Designing a minibinder against a phage tail assembly chaperone

The target is the phage tail assembly chaperone protein (E, or 41 or 14) from Bacillales.

Target sequence: MTFTPKKKEFKSTAGNEYTFQTVPNSKQAEIVDIGTGLQGKVLNSKMMPQILEHVVVVPNGLKMDDFETWEELEEVTTAAFTFLRTGQ

Starting binder: SRVRRMLRAVDYFLRNAEEMSIEELERYYDFFARAADELEDSKDKDERSLFNILNFVLQIIRRVIRKKKRAQ

In silico complex, binder last:
Amino acid sequence: MTFTPKKKEFKSTAGNEYTFQTVPNSKQAEIVDIGTGLQGKVLNSKMMPQILEHVVVVPNGLKMDDFETWEELEEVTTAAFTFLRTGQ
Amino acid sequence: SRVRRMLRAVDYFLRNAEEMSIEELERYYDFFARAADELEDSKDKDERSLFNILNFVLQIIRRVIRKKKRAQ
């Protein structure tokens, strides 16, 4: 079975536009492993940058501090993770 | 396998979360939280990865519940 990347356009509640892509399973596992620290606790300071770097391809190179609000950051990273898992 | 079945449940939740009632979301929270508890001490690599995914999904459920409560 071969990996075929998929892309999705996403528009946030505030009206900002993003493009997401899927990644191979090994990269998906790496994102989660980096984002969950030593004791299995989710560390948003690690998880969100991983999602932004690997799943959000437009705009390119987003960092957490590029978002005006926590709510926008949370919305975008949640939608990107959902697309990463489900392809929708 | 159990891991594959649980991941399918996660994916189903993620696809349908916005349409779920708060009561349904709370039931999913309890279900995934119990699954995470059962996996907490597992040494199997696939179960460790599932454990990490479940904990992130628990955060997502809390966010969706907050969003629904504010929309009322």

All structures and binding outcomes here are computed predictions, not measurements.

Q: Is the binder mutation R70→N deleterious to binding of the target?

A: No, it is predicted to be about neutral. R70, on the binder's third helix, forms a salt bridge with target E71, whereas the shorter, uncharged asparagine finds no lasting partner. Binder R63 pairs with E71 instead, which may make up for the loss. The starting design remains the parent, meaning the best design so far, on which each step is built and against which it is judged.

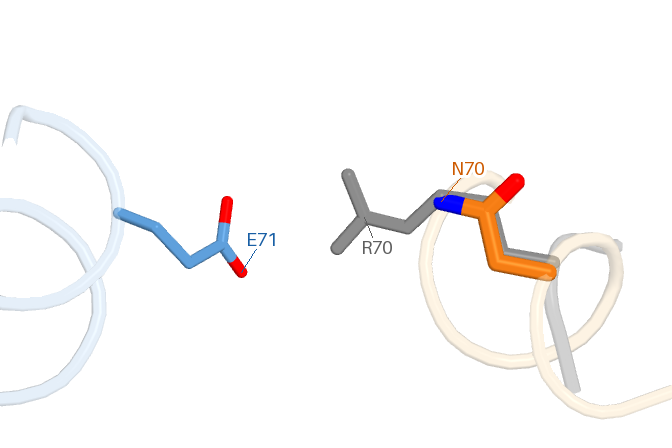
R70→N beside target E71, with the old side chain in gray, the new one in orange and the target in blue. These views use one predicted model apiece and draw its polar contacts as dashes; a bond that most other predictions lack is treated as absent in the text.

Q: Which better describes the R63→Y variant: a stronger binder than the parent, or a weaker one?

A: A much stronger one, by prediction. R63, on helix 3, lies against target E74 and E75 and forms a salt bridge with E74. Tyrosine gives up the charge pair but stays against E74 and reaches target T78. A broad, rigid ring probably covers this stretch of target helix better than a flexible arginine, despite the acidic surroundings. R63→Y is carried forward.

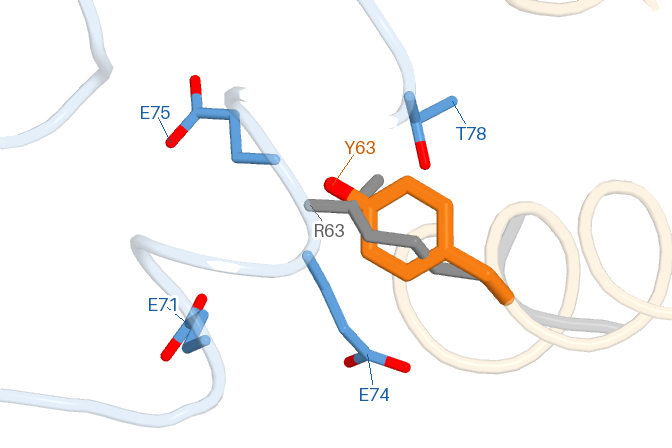
R63→Y with target E71, E74, E75 and T78.

Q: If we make F51→S, N55→G and Y63→F, do we lose affinity?

A: Yes, predicted affinity falls. All three sit on helix 3. S51 loses the phenylalanine's contact with target G40, G55 only grazes target V42, and binder N52 loses a hydrogen bond to target D33. F63 still rests on target E74 and T78 and adds E75. Glycine may loosen the helix, but this step cannot separate the mutations. The parent stands.

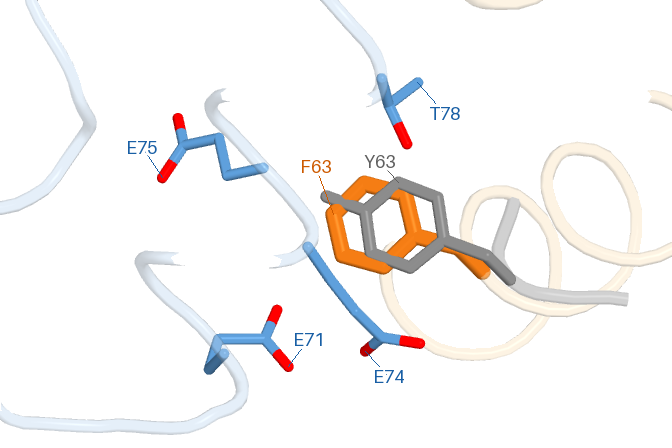
Y63→F with target E71, E74, E75 and T78.

Q: Will the target be bound less tightly after S49→R?

A: No, it is expected to be bound about as tightly. S49, on helix 3, only brushes target A29 and V32, while arginine settles against A29 and forms a salt bridge with target D33. Nearby, binder N52 leaves V32 and moves its hydrogen bond from D33 to target T36. The gains and losses may cancel, and the parent is unchanged.

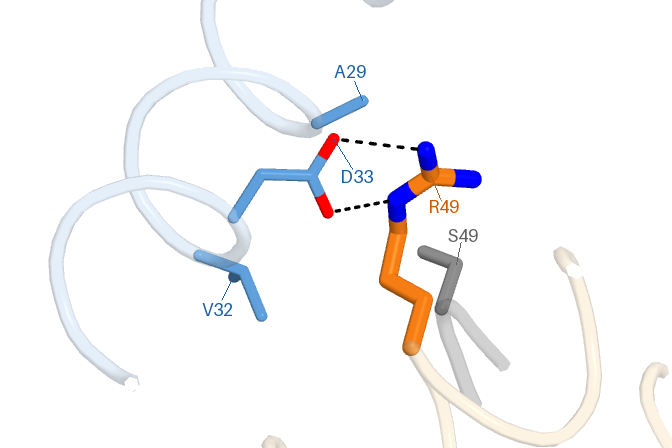
S49→R with target A29, V32 and D33.

Q: Suppose I introduce D11→H, L14→E and F51→H. What happens to binding?

A: Predicted binding decreases sharply. On the parent's first helix, D11 forms a salt bridge with target R85 and L14 nestles against target F81, R85 and T86, while on helix 3 F51 meets target G40. The variant cannot be placed reliably on the target, so its contacts are unknown. Removing a charge pair and putting an acid beside F81 are both plausible costs. None of these mutations is kept.

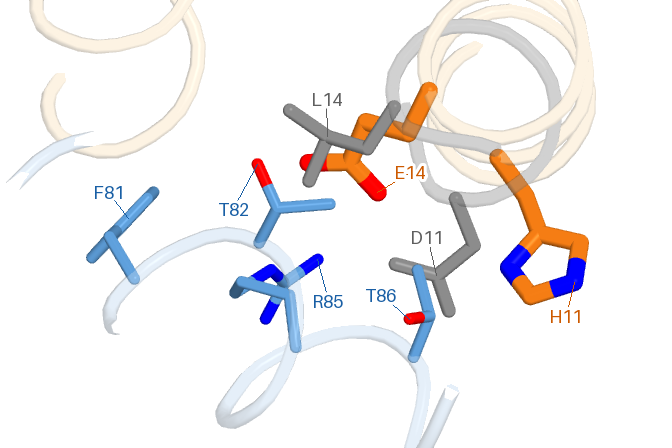
L14→E and D11→H with target F81, T82, R85 and T86.

Q: Are D11→Q, F56→Y and Y63→L together deleterious to binding?

A: Yes, they are predicted to be severely so, and the parent stays. Its F56, midway along helix 3, sits in a hydrophobic patch formed by target V42, M47, I51 and F81, where a tyrosine hydroxyl might fit poorly. The variant also lacks the charge that pairs with target R85 and the ring that covers target E74 and T78. No dependable bound structure emerges to show which loss matters.

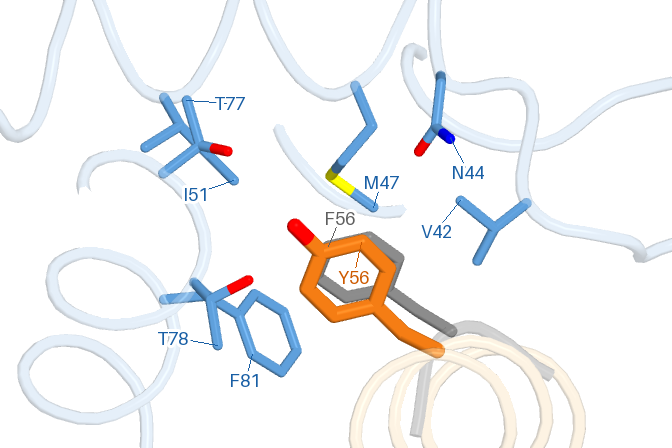
F56→Y among target residues including V42, M47, I51 and F81.

Q: Is the variant with L14→T, F56→M and Y63→Q a stronger binder than the parent, or a weaker one?

A: It is modelled as far weaker and is set aside. Binder L14 and F56 both touch target F81 in the parent, and Y63 covers target E74 and T78. The replacements are smaller, more flexible or more polar, which may undo packing in several places at once. How the variant sits on the target is too uncertain to confirm this.

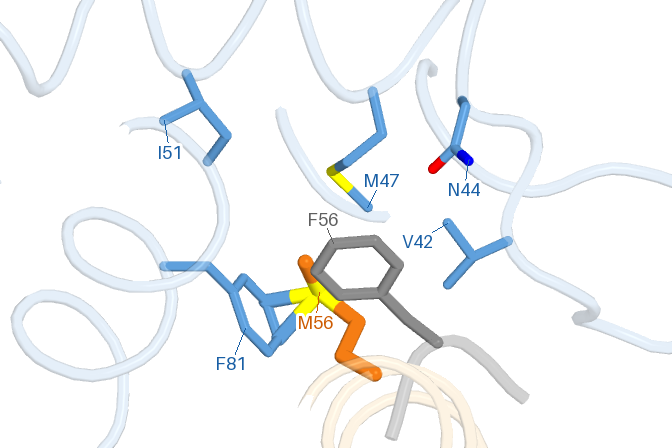
F56→M with target V42, N44, M47, I51 and F81.

Q: If we make F51→N, do we lose affinity?

A: No, computed affinity is roughly kept. Binder F51 leans on G40 in a target loop, and asparagine only skims it, while binder N52 gains a hydrogen bond to target T36. The ring seems to contribute little, which suggests that its removal alone does not explain the earlier results with F51→S or F51→H. The parent retains F51.

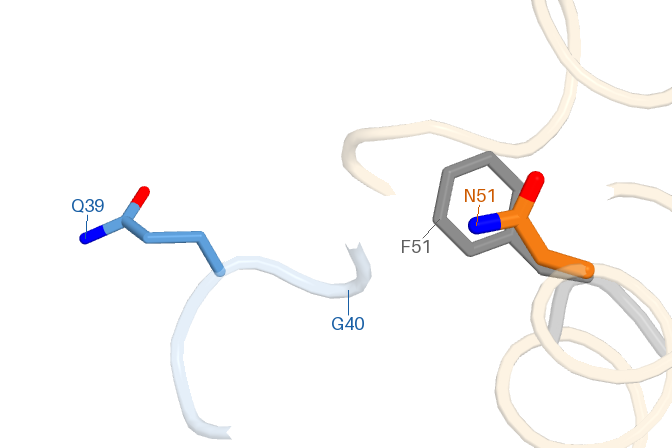
F51→N with target Q39 and G40.

Q: Will the target be bound less tightly after N52→S, F56→S and I60→S?

A: Yes, far less tightly in the prediction. These mutations trim the face of helix 3. S52 hydrogen-bonds to target T36 but lacks the asparagine's contacts with V32 and D33. S56 keeps target F81 while losing V42, M47 and I51, and S60 hardly reaches target T78 and F81, where isoleucine fits closely. Small polar side chains probably leave the hydrophobic patch poorly covered. The parent stands.

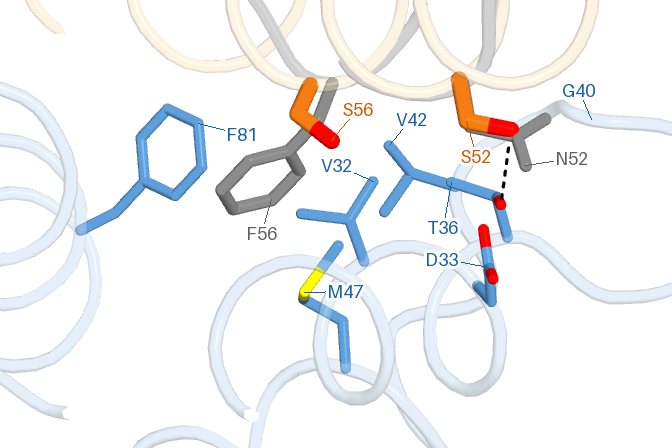
F56→S and N52→S among target residues including V32, D33, T36, V42, M47 and F81.

Q: What happens to binding if I introduce I53→W?

A: It is predicted to drop steeply. I53, on helix 3, touches target V32, and tryptophan extends to target F81 and R85 as well. Its neighbour in the binder, N52, loses both its contact with V32 and its hydrogen bond to target D33. The bulky ring may crowd the interface, so touching more of the target need not help. The parent keeps I53.

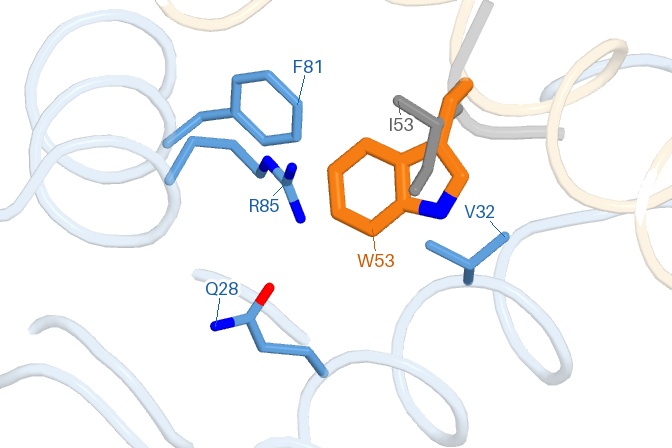
I53→W with target Q28, V32, F81 and R85.

Q: Is the combination of R15→Y, I53→V and N55→Q deleterious to binding?

A: Yes, it is predicted to be deleterious. R15, on helix 1, lies along target T86 and Q88. Tyrosine keeps Q88 and hydrogen-bonds to it, but both this position and binder L14 lose T86. V53 still meets target V32, and Q55, like the asparagine, only grazes target G40 and V42. Uncovering T86 may matter, though the contacts point to no clear cause. The variant is not kept.

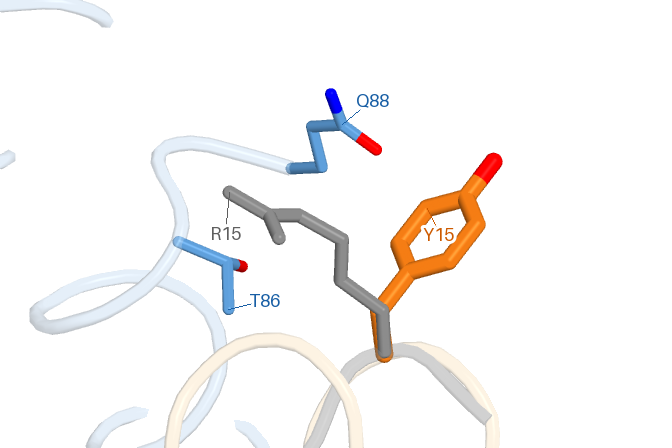
R15→Y with target T86 and Q88.

Q: Does F56→L give a stronger binder than the parent, or a weaker one?

A: Neither; it is predicted to bind about equally. Leucine holds on to target V42, M47 and F81, though it falls short of I51, and binder L14 slips off F81. This patch therefore seems to accept a suitably shaped hydrophobic side chain without needing an aromatic ring. F56 remains in the parent.

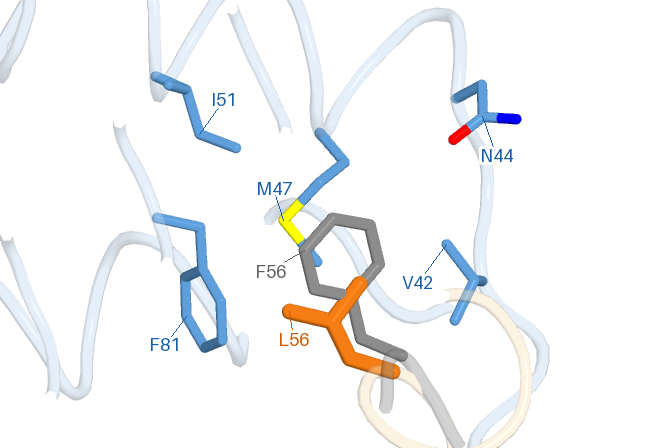
F56→L with target V42, N44, M47, I51 and F81.

Q: If we make L7→F, L14→M and F51→D, do we lose affinity?

A: Yes, modelled affinity falls a long way. On helix 1, position 7 only brushes target R85 with either side chain. M14 keeps target F81 but trades R85 and T86 for T82. D51 loses touch with target G40, and binder N52 with target V32. Leucine's branched shape may fit better at 14, or a negative charge may be unwelcome at 51, but neither is tested alone. The parent is unchanged.

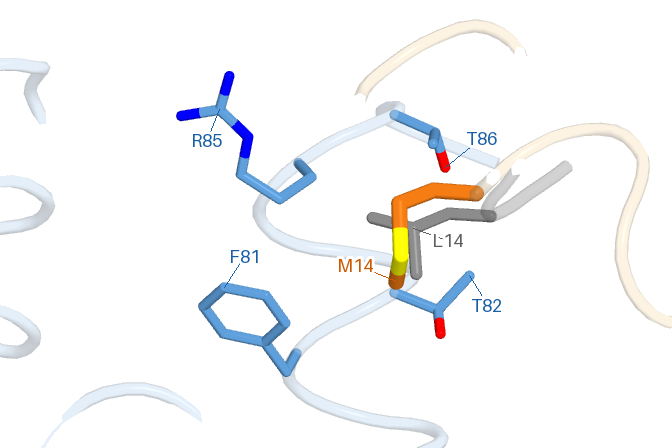
L14→M with target F81, T82, R85 and T86.

Q: Will the target be bound less tightly after R15→I, Q59→N and Y63→F?

A: No, about equally tightly, by prediction. I15 preserves the arginine's contacts with target T86 and Q88, and N59, on helix 3, preserves the glutamine's hydrogen bond to target N44. F63 stays on target E74 and T78 and adds E75, suggesting that the ring matters more than the tyrosine hydroxyl. The parent stays as it is.

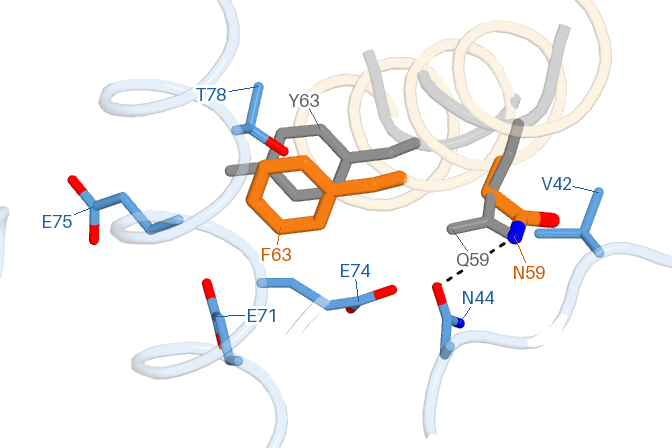
Y63→F and Q59→N among target residues including N44, E74, E75 and T78.

Q: Say I introduce L14→N, R15→H and Y63→S. What happens to binding?

A: It is expected to decrease greatly, and the variant is dropped. The mutations remove the leucine beside target F81, the arginine along target T86 and Q88, and the ring over target E74 and T78. Lost packing on both binder helices is a reasonable guess, but the modelled complex is too uncertain to give new contacts.

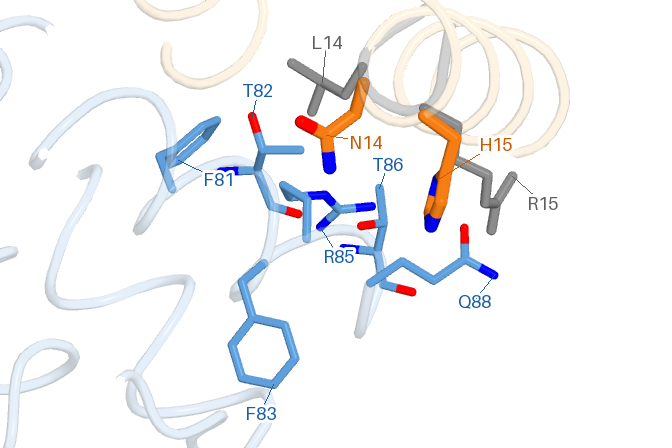
L14→N and R15→H, with the variant laid onto the parent's pose, near target F81, R85, T86 and Q88.

Q: Are A17→M, S49→R and Q59→N together deleterious to binding?

A: No, they are predicted to be highly advantageous. On helix 1, A17 has no stable contact, and methionine just reaches target T78 and T82. R49 lies against target A29, V32 and D33, with a salt bridge to D33 that serine cannot make. N59 keeps the hydrogen bond to target N44 and adds one to the backbone of target G40. Binder N52 exchanges its hydrogen bond to D33 for bonds to target T36 and the V32 backbone.

S49→R alone, and Q59→N in other company, leave predicted binding about level, and A17→M is never tried alone. The gain may reflect a better overall fit and cannot be credited to any one mutation. All three are carried forward.

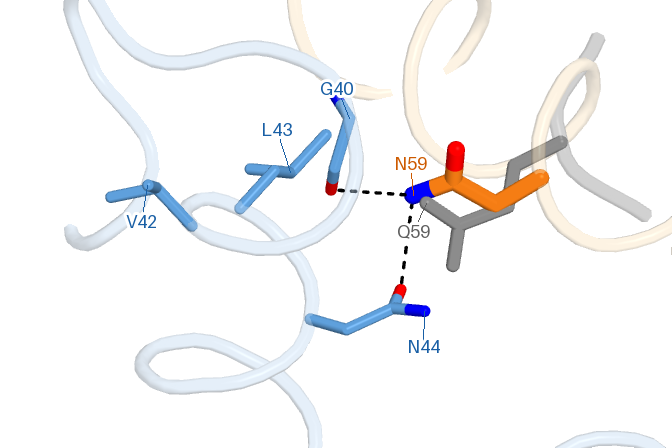
Q59→N with target G40, V42, L43 and N44.

The best design overall carries A17→M, S49→R, Q59→N and R63→Y. It is predicted to bind far better than the start, with a confidently modelled interface.

Final binder: SRVRRMLRAVDYFLRNMEEMSIEELERYYDFFARAADELEDSKDKDERRLFNILNFVLNIIRYVIRKKKRAQ

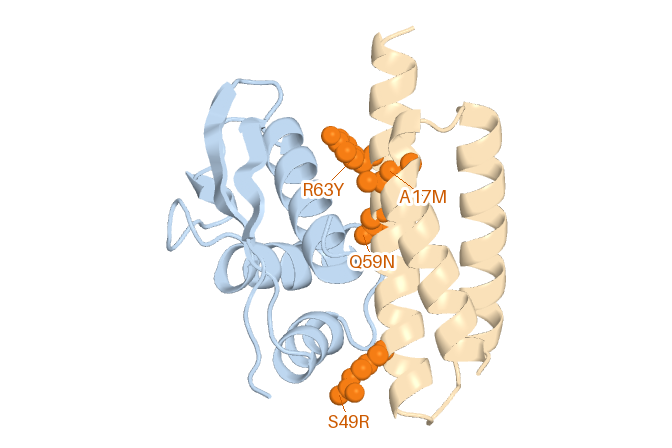
The whole final complex, with the target in pale blue, the binder in pale orange and the side chains that differ from the start as orange spheres.

Q: What does this target want from a binder?

A: The predictions favor a hydrophobic centre in which binder L14, F56 and I60 surround target F81, with F56 also reaching target M47 and I51. Leucine serves about as well at 56. The clearest single gain is an aromatic ring at binder position 63, over target E74 and T78, where tyrosine far outperforms arginine and phenylalanine appears acceptable.

Around that centre, they favor M17, R49 and N59 as a set, with the arginine paired to target D33 and the short amide bonded to target G40 and N44. The best design also keeps an acid at 11 for target R85, an amide at 52 for target T36 and the V32 backbone, and a modest hydrophobic side chain at 53 against V32. Binder positions 51 and 70 each tolerate asparagine.

The predictions argue against tryptophan at 53. With less certainty, because these mutations come in groups, they also argue against replacing L14, putting glycine at 55, or placing small polar side chains at 56, 60 or 63.